# Side-chain changes in an antibody Fv against a YCII-related protein

The target is a YCII-related domain-containing protein from Harpellales: MIQQNPKYFYFIIHESTDPIHVARKPSVVDEHVAYLKTIKAESYLQSAAVIKNKDGDYIGAILLCRADSEHHAKSLIENDPFVKDGIWDINTLKVHEVLIMHI

The starting Fv, numbered sequentially along each chain, is: VH: QVQLQQSGAELVKPGASVKLSCKASGYTFTSYRIYWVKQRPGQGLEWIGEIFPRFDTTNFNEKFKSKATLTVDKSSSTAYMQLSSLTSEDSAVYYCTRGSFFDYWGQGTLVTVSA VL: DIQMTQSPASLSVSVGETVTITCRASENIKKMLAWYQQKQGKSPQLLVYAASNLADGVPSRFSGSGSGTQYSLKINSLQSEDFGSYYCQHQYKRPYTFGGGTKLEIK

Computed backbone of the complex, before any changes:
């Protein structure tokens, strides 16, 4: 039996703190959602969550991705329209390879 | 504070090329796109294109796609625009600007194309 | 390409008056519109982003409004330092085009 364990990566990324960048969201959100749907359909995106602050503002995202390598996983996030347009601040990106526990 | 310092005025011959610079300071250079804008005397403003320094990715107004080349040097926080095959129609002031809605502008570089 | 039609092209007014400059987009730009001021011999400066948000340091006598295809910049109680040229620009989809400009001259 030839079976390889899938690799999984958690990404944590925050929105830009510059309100002028975040104000661009309405022109980018449809492309962002379409991109997420594409990588979900390709079985790369496993889950996505929005980070909220105490006031209920959306301040970032946490994504779980299946990928062949850390390089591949990072490229998936870096190609997101929100990253390309600076709505998500790439300098805040944290990446962790994870093992998914089934309990 | 954010500053974009552009290179000095250029007087060039038709058919030549020129490379303009835009040195950024006061922010994380790789976090914001640099945009380039053309302004001819008595004419309005035209968006030329943009570069995202993190990824060296560019987008161009189709009108300028064969005219302009955009690059960056991350170690010096400097963006460059090369204009090729210059004609009198390229005589203009060229601005670099940063970020969404062009919130910060350089002082402009005058390019004069004269025989 | 989205075309931006700005009016009037020029305006001669006195200090203390209220002026309105308009900008029409050839299609819905979903409030992704900026206004810039350019004083003689200077670079443009951002006044308003996303149709109605004042940039930092812009006096409250400036205001932006509009939605869809119709947008306005209003200047209440005009001051002598407000003369110059004004431009709208959309940033909804590339290419990001500018209006033709409005030259504001103080009588």
């Amino acid at each position: 039996m030839i079976q390889q364990n899938p690799k999984y990566f958690y990404f944590i990324i925050h929105e830009s703190t510059d309100p002028i960048h975040v104000a661009r969201k309405p022109s980018v959100v449809d492309e962002h959602v379409a991109y997420l749907k594409t990588i979900k359909a390709e079985s790369y995106l496993q889950s996505a969550a929005v980070i909220k602050n105490k006031d209920g503002d959306y301040i970032g995202a946490i994504l779980l991705c299946r990928a062949d390598s850390e390089h591949h996983a990072k490229s998936l996030i870096e190609n997101d329209p929100f990253v390309k347009d600076g709505i998500w601040d790439i300098n805040t990106l944290k990446v962790h390879e994870v093992l998914i526990m089934h309990i | 504070q954010v500053q974009l310092q552009q290179s000095g005025a250029e007087l060039v011959k038709p058919g030549a090329s020129v490379k303009l610079s835009c040195k950024a300071s006061g922010y994380t250079f790789t976090s914001y796109r640099i945009y380039w804008v053309k302004q001819r005397p008595g004419q309005g403003l035209e968006w030329i294109g943009e570069i995202f320094p993190r990824f060296d990715t560019t987008n161009f107004n189709e009108k300028f796609k064969s005219k302009a080349t955009l690059t960056v040097d991350k170690s010096s926080s400097t963006a460059y625009m090369q204009l090729s095959s210059l004609t009198s129609e390229d005589s203009a002031v060229y601005y670099c600007t940063r970020g969404s809605f062009f919130d910060y502008w350089g002082q402009g570089t005058l390019v004069t194309v004269s025989a | 390409d989205i075309q931006m039609t700005q009016s009037p092209a020029s305006l001669s007014v006195s200090v203390g008056e209220t002026v309105t400059i308009t900008c029409r987009a050839s299609e819905n730009i979903k409030k992704m519109l900026a206004w810039y001021q350019q004083k003689q011999g200077k670079s443009p400066q951002l006044l308003v982003y996303a149709a109605s948000n004042l940039a930092d340091g812009v006096p409250s006598r400036f205001s932006g409004s509009g939605s869809g295809t119709q947008y306005s910049l209003k200047i209440n109680s005009l001051q002598s330092e407000d003369f110059g040229s004004y431009y709208c620009q959309h940033q909804y989809k590339r290419p990001y085009t500018f209006g033709g400009g409005t030259k504001l001259e103080i009588k």

All structures and outcomes here are computational predictions, and none has been tested experimentally.

## Heavy R33S

Heavy R33S is predicted to destabilize the complex. In CDR-H1, the arginine forms a salt bridge with target D85, lies against target K84 and hydrogen-bonds to its backbone. Serine has neither the charge nor the reach, which may be why the variant cannot be placed reliably. The starting design remains the current lead.

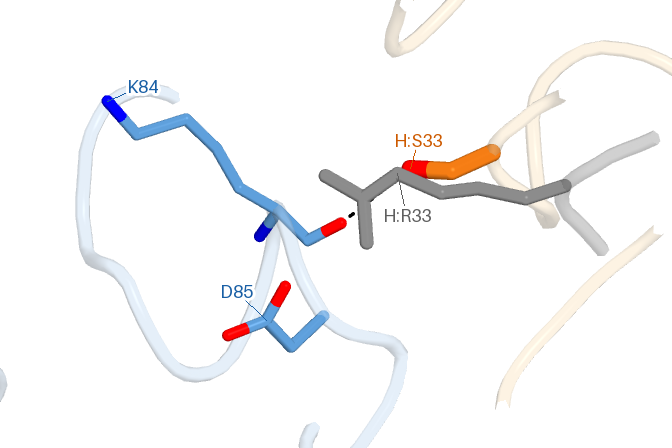
Heavy R33S beside target K84 and D85, with the old side chain gray, the new one orange and target residues blue. Throughout, dashed lines are the polar contacts of just the one model drawn; a bond that most other predictions lack is treated as absent in the text.

## Heavy R33K + heavy T57S

Together, heavy R33K + T57S are predicted to be beneficial, and both are kept. Lysine retains the salt bridge to target D85 but gives up the contacts with target K84. Heavy position 57, in CDR-H2, makes no consistent contact before or after. Elsewhere, heavy F52 picks up target G86, and heavy S100 loses its hydrogen bond to target H21. Keeping a positive charge at heavy 33 probably matters, but neither change can be credited alone.

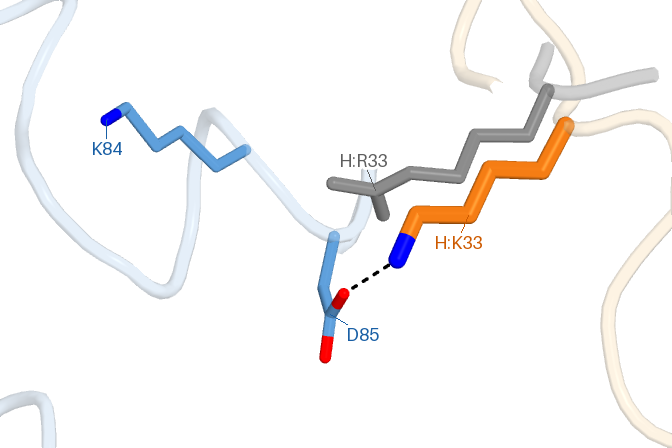
Heavy R33K with target K84 and D85.

## Heavy F101I + light Y92T

Heavy F101I + light Y92T is predicted to be very harmful and is dropped. The CDR-H3 phenylalanine rests against target I20, A23 and R24, while the CDR-L3 tyrosine meets target S27. With both rings replaced by smaller, branched side chains, no dependable binding arrangement emerges. Poorer coverage of this helical surface is a plausible cause, though the two effects cannot be separated.

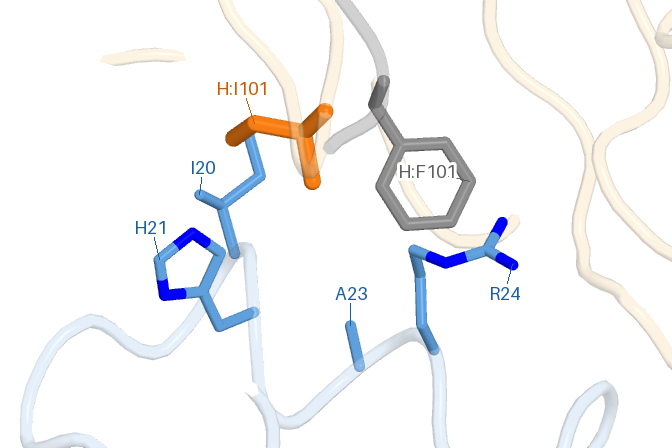
Heavy F101I overlaid on the earlier pose, with target I20, H21, A23 and R24.

## Light Y49N

Light Y49N is predicted to destabilize the complex severely, so the current lead stands. Although it is a framework residue, the tyrosine touches target I20 and A23. A short, polar amide is probably a poor partner for these nonpolar side chains, and the variant's placement is uncertain.

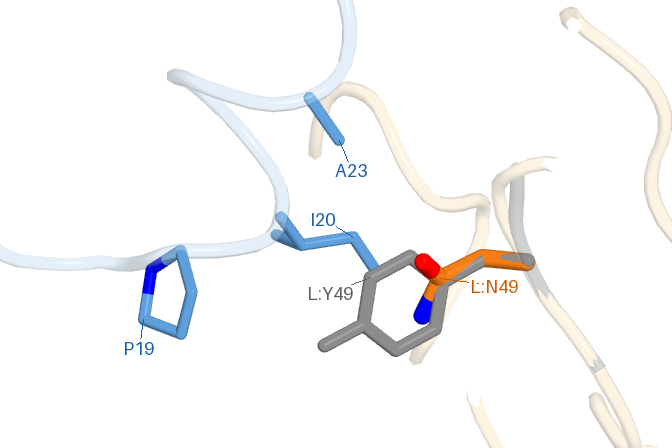
Light Y49N overlaid on the earlier pose, with target P19, I20 and A23.

## Heavy F101N

Heavy F101N is predicted to be strongly deleterious and is discarded. The ring that covers target I20, A23 and R24 is gone, and the modelled complex is unreliable. Because light Y92 is intact this time, the result shows that heavy F101 matters in itself, likely for the broad hydrophobic face it buries.

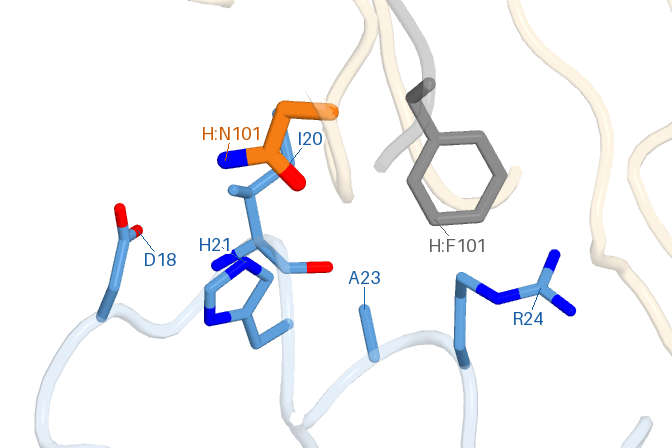
Heavy F101N on the earlier pose, near target D18, I20, H21, A23 and R24.

## Light Y49S

Serine at light 49 is predicted to be very harmful, and tyrosine stays. No trustworthy contacts replace those with target I20 and A23. Serine shares tyrosine's hydroxyl but lacks its ring, suggesting that this patch needs bulk and nonpolar surface.

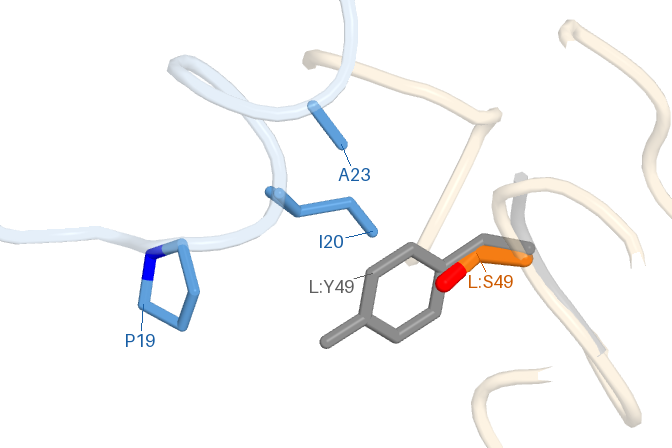
Light Y49S on the earlier pose, beside target P19, I20 and A23.

## Heavy F55L

Heavy F55L is predicted to stabilize the complex and joins the current lead. In CDR-H2, phenylalanine touches target E78 and V83, whereas leucine touches target E78 and N79.

Other contacts adjust too. Heavy K33 now meets target K84, heavy R54 leans on target E78, and heavy S100 recovers its hydrogen bond to target H21. In exchange, heavy Y32 loses a hydrogen bond to target D18, heavy F52 leaves target G86, and light R94 loses its salt bridge to target D85. The smaller side chain may let the loop settle better, but the gain cannot be traced to one contact.

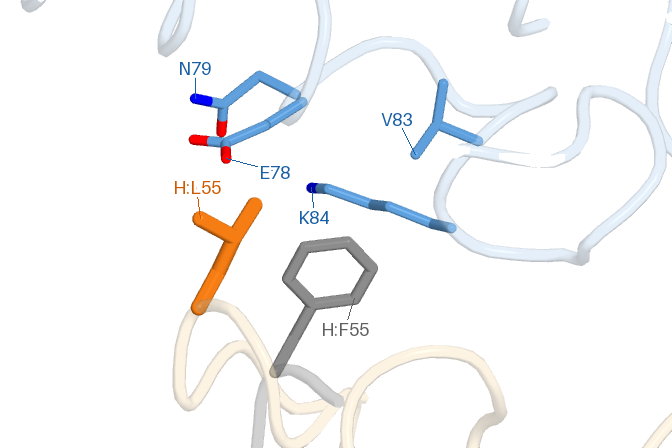
Heavy F55L with target E78, N79, V83 and K84.

## Heavy S31T

Heavy S31T is predicted to be helpful and is carried forward. Either residue at this CDR-H1 position hydrogen-bonds to target N91, and with threonine the neighboring heavy Y32 gains contact with target G86. The added methyl group may steady the loop while preserving its polar chemistry.

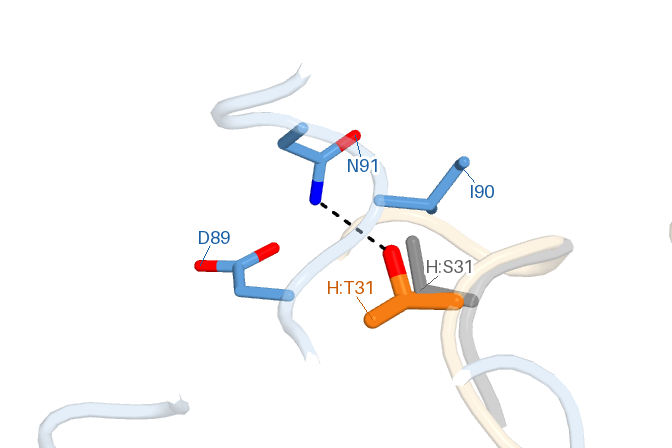
Heavy S31T with target D89, I90 and N91.

## Heavy F52V + heavy R54G

The pair heavy F52V + R54G is predicted to destabilize the complex greatly, and neither is kept. In the current lead's CDR-H2, F52 lies against target V83 and K84, while R54 contacts target I90 and forms a salt bridge with target E78. Neither replacement holds a lasting contact, and the Fv shifts. Heavy T31, Y32 and L55 lose their interactions with target N91, G86 and N79, respectively. The two large side chains may together help set the binding orientation.

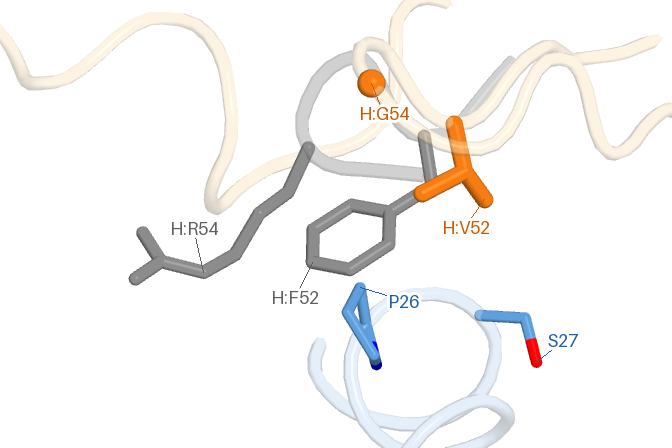
Heavy F52V + R54G with target P26 and S27, the old binder overlaid on the new pose.

## Heavy S100D

Heavy S100D is predicted to be highly deleterious, leaving the current lead unchanged. This CDR-H3 serine sits against target H21 and R24, with hydrogen bonds to H21 and the backbone of target D85. The aspartate variant has no well-defined placement. Although target R24 might seem to invite an acid, a carboxylate is bulkier, cannot donate a hydrogen bond as the hydroxyl does, and may be repelled by target D85.

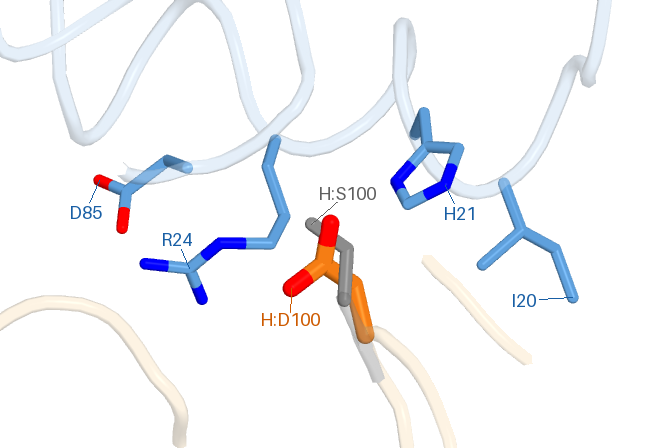
Heavy S100D with target I20, H21, R24 and D85.

## Heavy G99M

Heavy G99M is predicted to be harmful, so glycine stays in CDR-H3. Both residues only graze target H21, so the added bulk finds no new partner. Heavy D103 loses its contact with target I20, along with its unfavorable closeness to target D18. The direct contacts do not explain the outcome; perhaps the loop's shape depends on glycine.

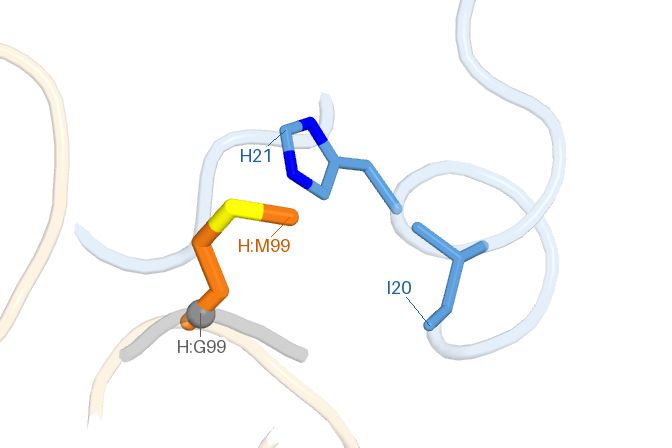
Heavy G99M with target I20 and H21.

## Light Y49M

With light Y49M, the complex is predicted to be strongly destabilized, and the change is dropped. Tyrosine in the current lead covers target P19, I20 and A23, while methionine yields no reliable arrangement. Since asparagine and serine also fare badly, the likely requirement is a flat, rigid ring, which a flexible hydrophobic chain cannot imitate.

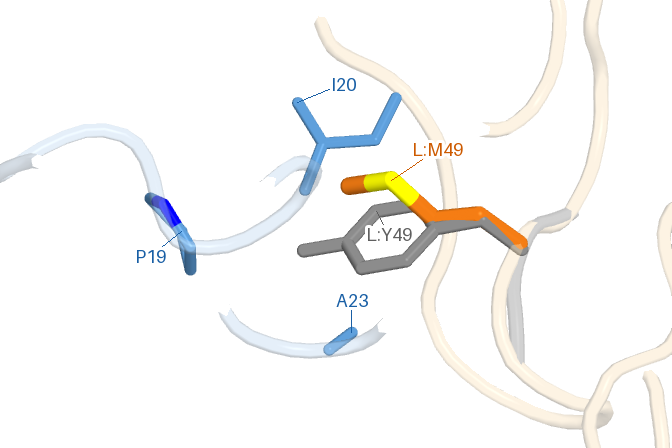
Light Y49M overlaid on the earlier pose, with target P19, I20 and A23.

## Heavy R54N

Heavy R54N is predicted to be very harmful and is not adopted. Arginine spans target E78 and I90, pairing its charge with E78. Asparagine only brushes that glutamate, and heavy T31 loses its hydrogen bond to target N91. The loss of both length and charge is the likely cause.

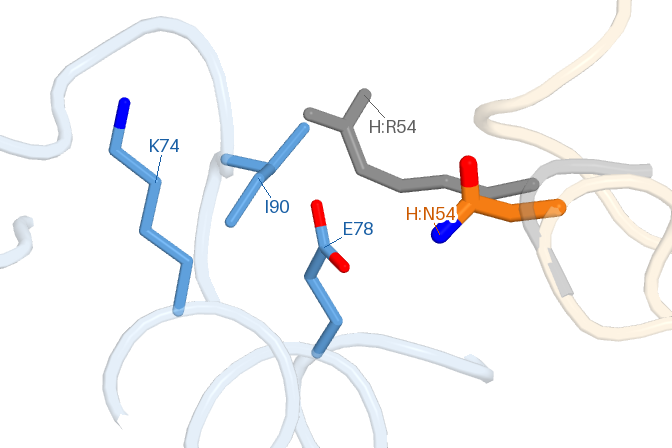
Heavy R54N with target K74, E78 and I90.

## Heavy R54V

Valine at heavy 54 is predicted to be strongly deleterious, so arginine remains. Valine still touches target I90 but offers nothing to target E78. Heavy T31 again loses its bond to target N91, and heavy Y32 trades target G86 for a hydrogen bond to target D18. Heavy K33 exchanges packing against target K84 for a bond to its backbone, and heavy L55 gains target V83. These gains apparently cannot replace what the long, charged side chain provides.

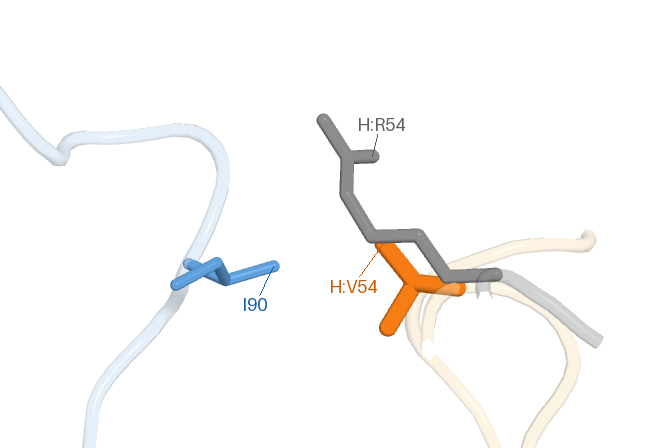
Heavy R54V with target I90, the old binder overlaid on the new pose.

## Heavy D103Y

Heavy D103Y is predicted to be beneficial and enters the current lead. The CDR-H3 aspartate touches target I20 but puts a negative charge near target D18. Tyrosine keeps the I20 contact without that repulsion and offers a more nonpolar surface, which probably explains the gain. Heavy S100 also reaches target I20, though it loses its bond to the target D85 backbone, and light Q91 no longer packs against target R24.

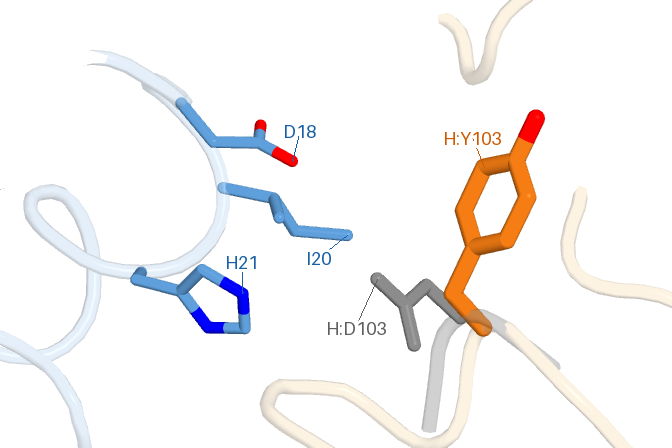
Heavy D103Y with target D18, I20 and H21.

## Heavy R54N in the heavy Y103 background

On the updated lead, heavy R54N is again predicted to destabilize the complex severely and is discarded. Asparagine makes only glancing contact with target E78, losing the salt bridge and target I90. Heavy T31, Y32 and F52 also lose their interactions with target N91, G86 and V83, respectively. The improved CDR-H3 does not appear to make the arginine dispensable.

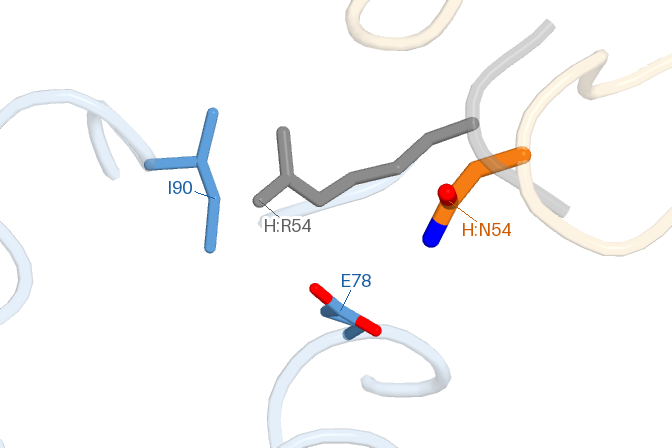
Heavy R54N with target E78 and I90.

## Heavy F52N

Heavy F52N is predicted to be very harmful, and phenylalanine is retained. Its ring lies against target V83 and K84, whereas asparagine scarcely reaches K84. Heavy L55 gains contact with that lysine, evidently without making up the loss. With heavy R54 intact, this variant isolates F52, whose hydrophobic bulk probably suits the valine and the lysine's aliphatic stem.

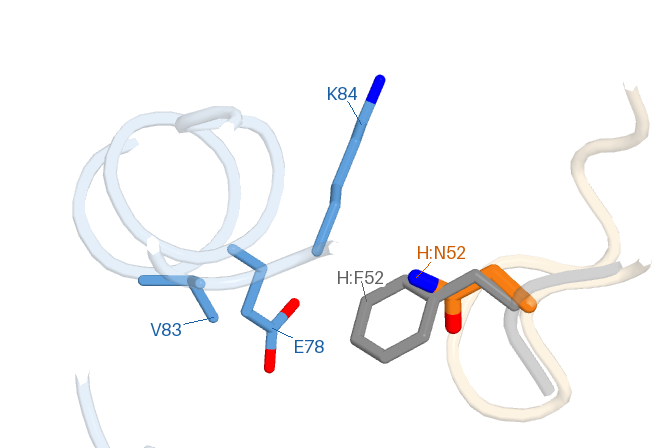
Heavy F52N with target E78, V83 and K84.

## What this target wants from a binder

The best design carries heavy S31T + R33K + F55L + T57S + D103Y. It is predicted to form a far more stable complex than the starting Fv, with a confidently modelled interface.

Its sequence is: VH: QVQLQQSGAELVKPGASVKLSCKASGYTFTTYKIYWVKQRPGQGLEWIGEIFPRLDSTNFNEKFKSKATLTVDKSSSTAYMQLSSLTSEDSAVYYCTRGSFFYYWGQGTLVTVSA VL: DIQMTQSPASLSVSVGETVTITCRASENIKKMLAWYQQKQGKSPQLLVYAASNLADGVPSRFSGSGSGTQYSLKINSLQSEDFGSYYCQHQYKRPYTFGGGTKLEIK

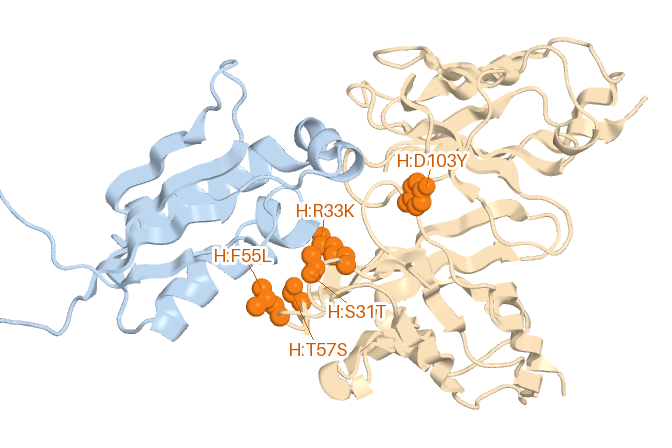
The final complex, with the target pale blue, the binder pale orange and side chains that differ from the start as orange spheres.

Against the helical patch around target I20, A23 and R24, the predictions favor aromatic rings at heavy 101 and light 49. Nearby, they prefer a small hydrogen-bonding serine at heavy 100, glycine at heavy 99, and an uncharged tyrosine at heavy 103.

From target E78 to N91, they favor positive side chains facing the acids: heavy R54 for target E78 and heavy K33 for target D85. Heavy F52 supplies a ring against target V83 and K84, heavy 55 does better as the smaller leucine, and heavy T31 hydrogen-bonds to target N91.

The predictions argue against replacing the rings at heavy 52, heavy 101 or light 49 with nonaromatic side chains, putting short neutral residues at heavy 33 or 54, adding bulk at heavy 99, or placing aspartate at heavy 100 or 103, close to the target's own acids.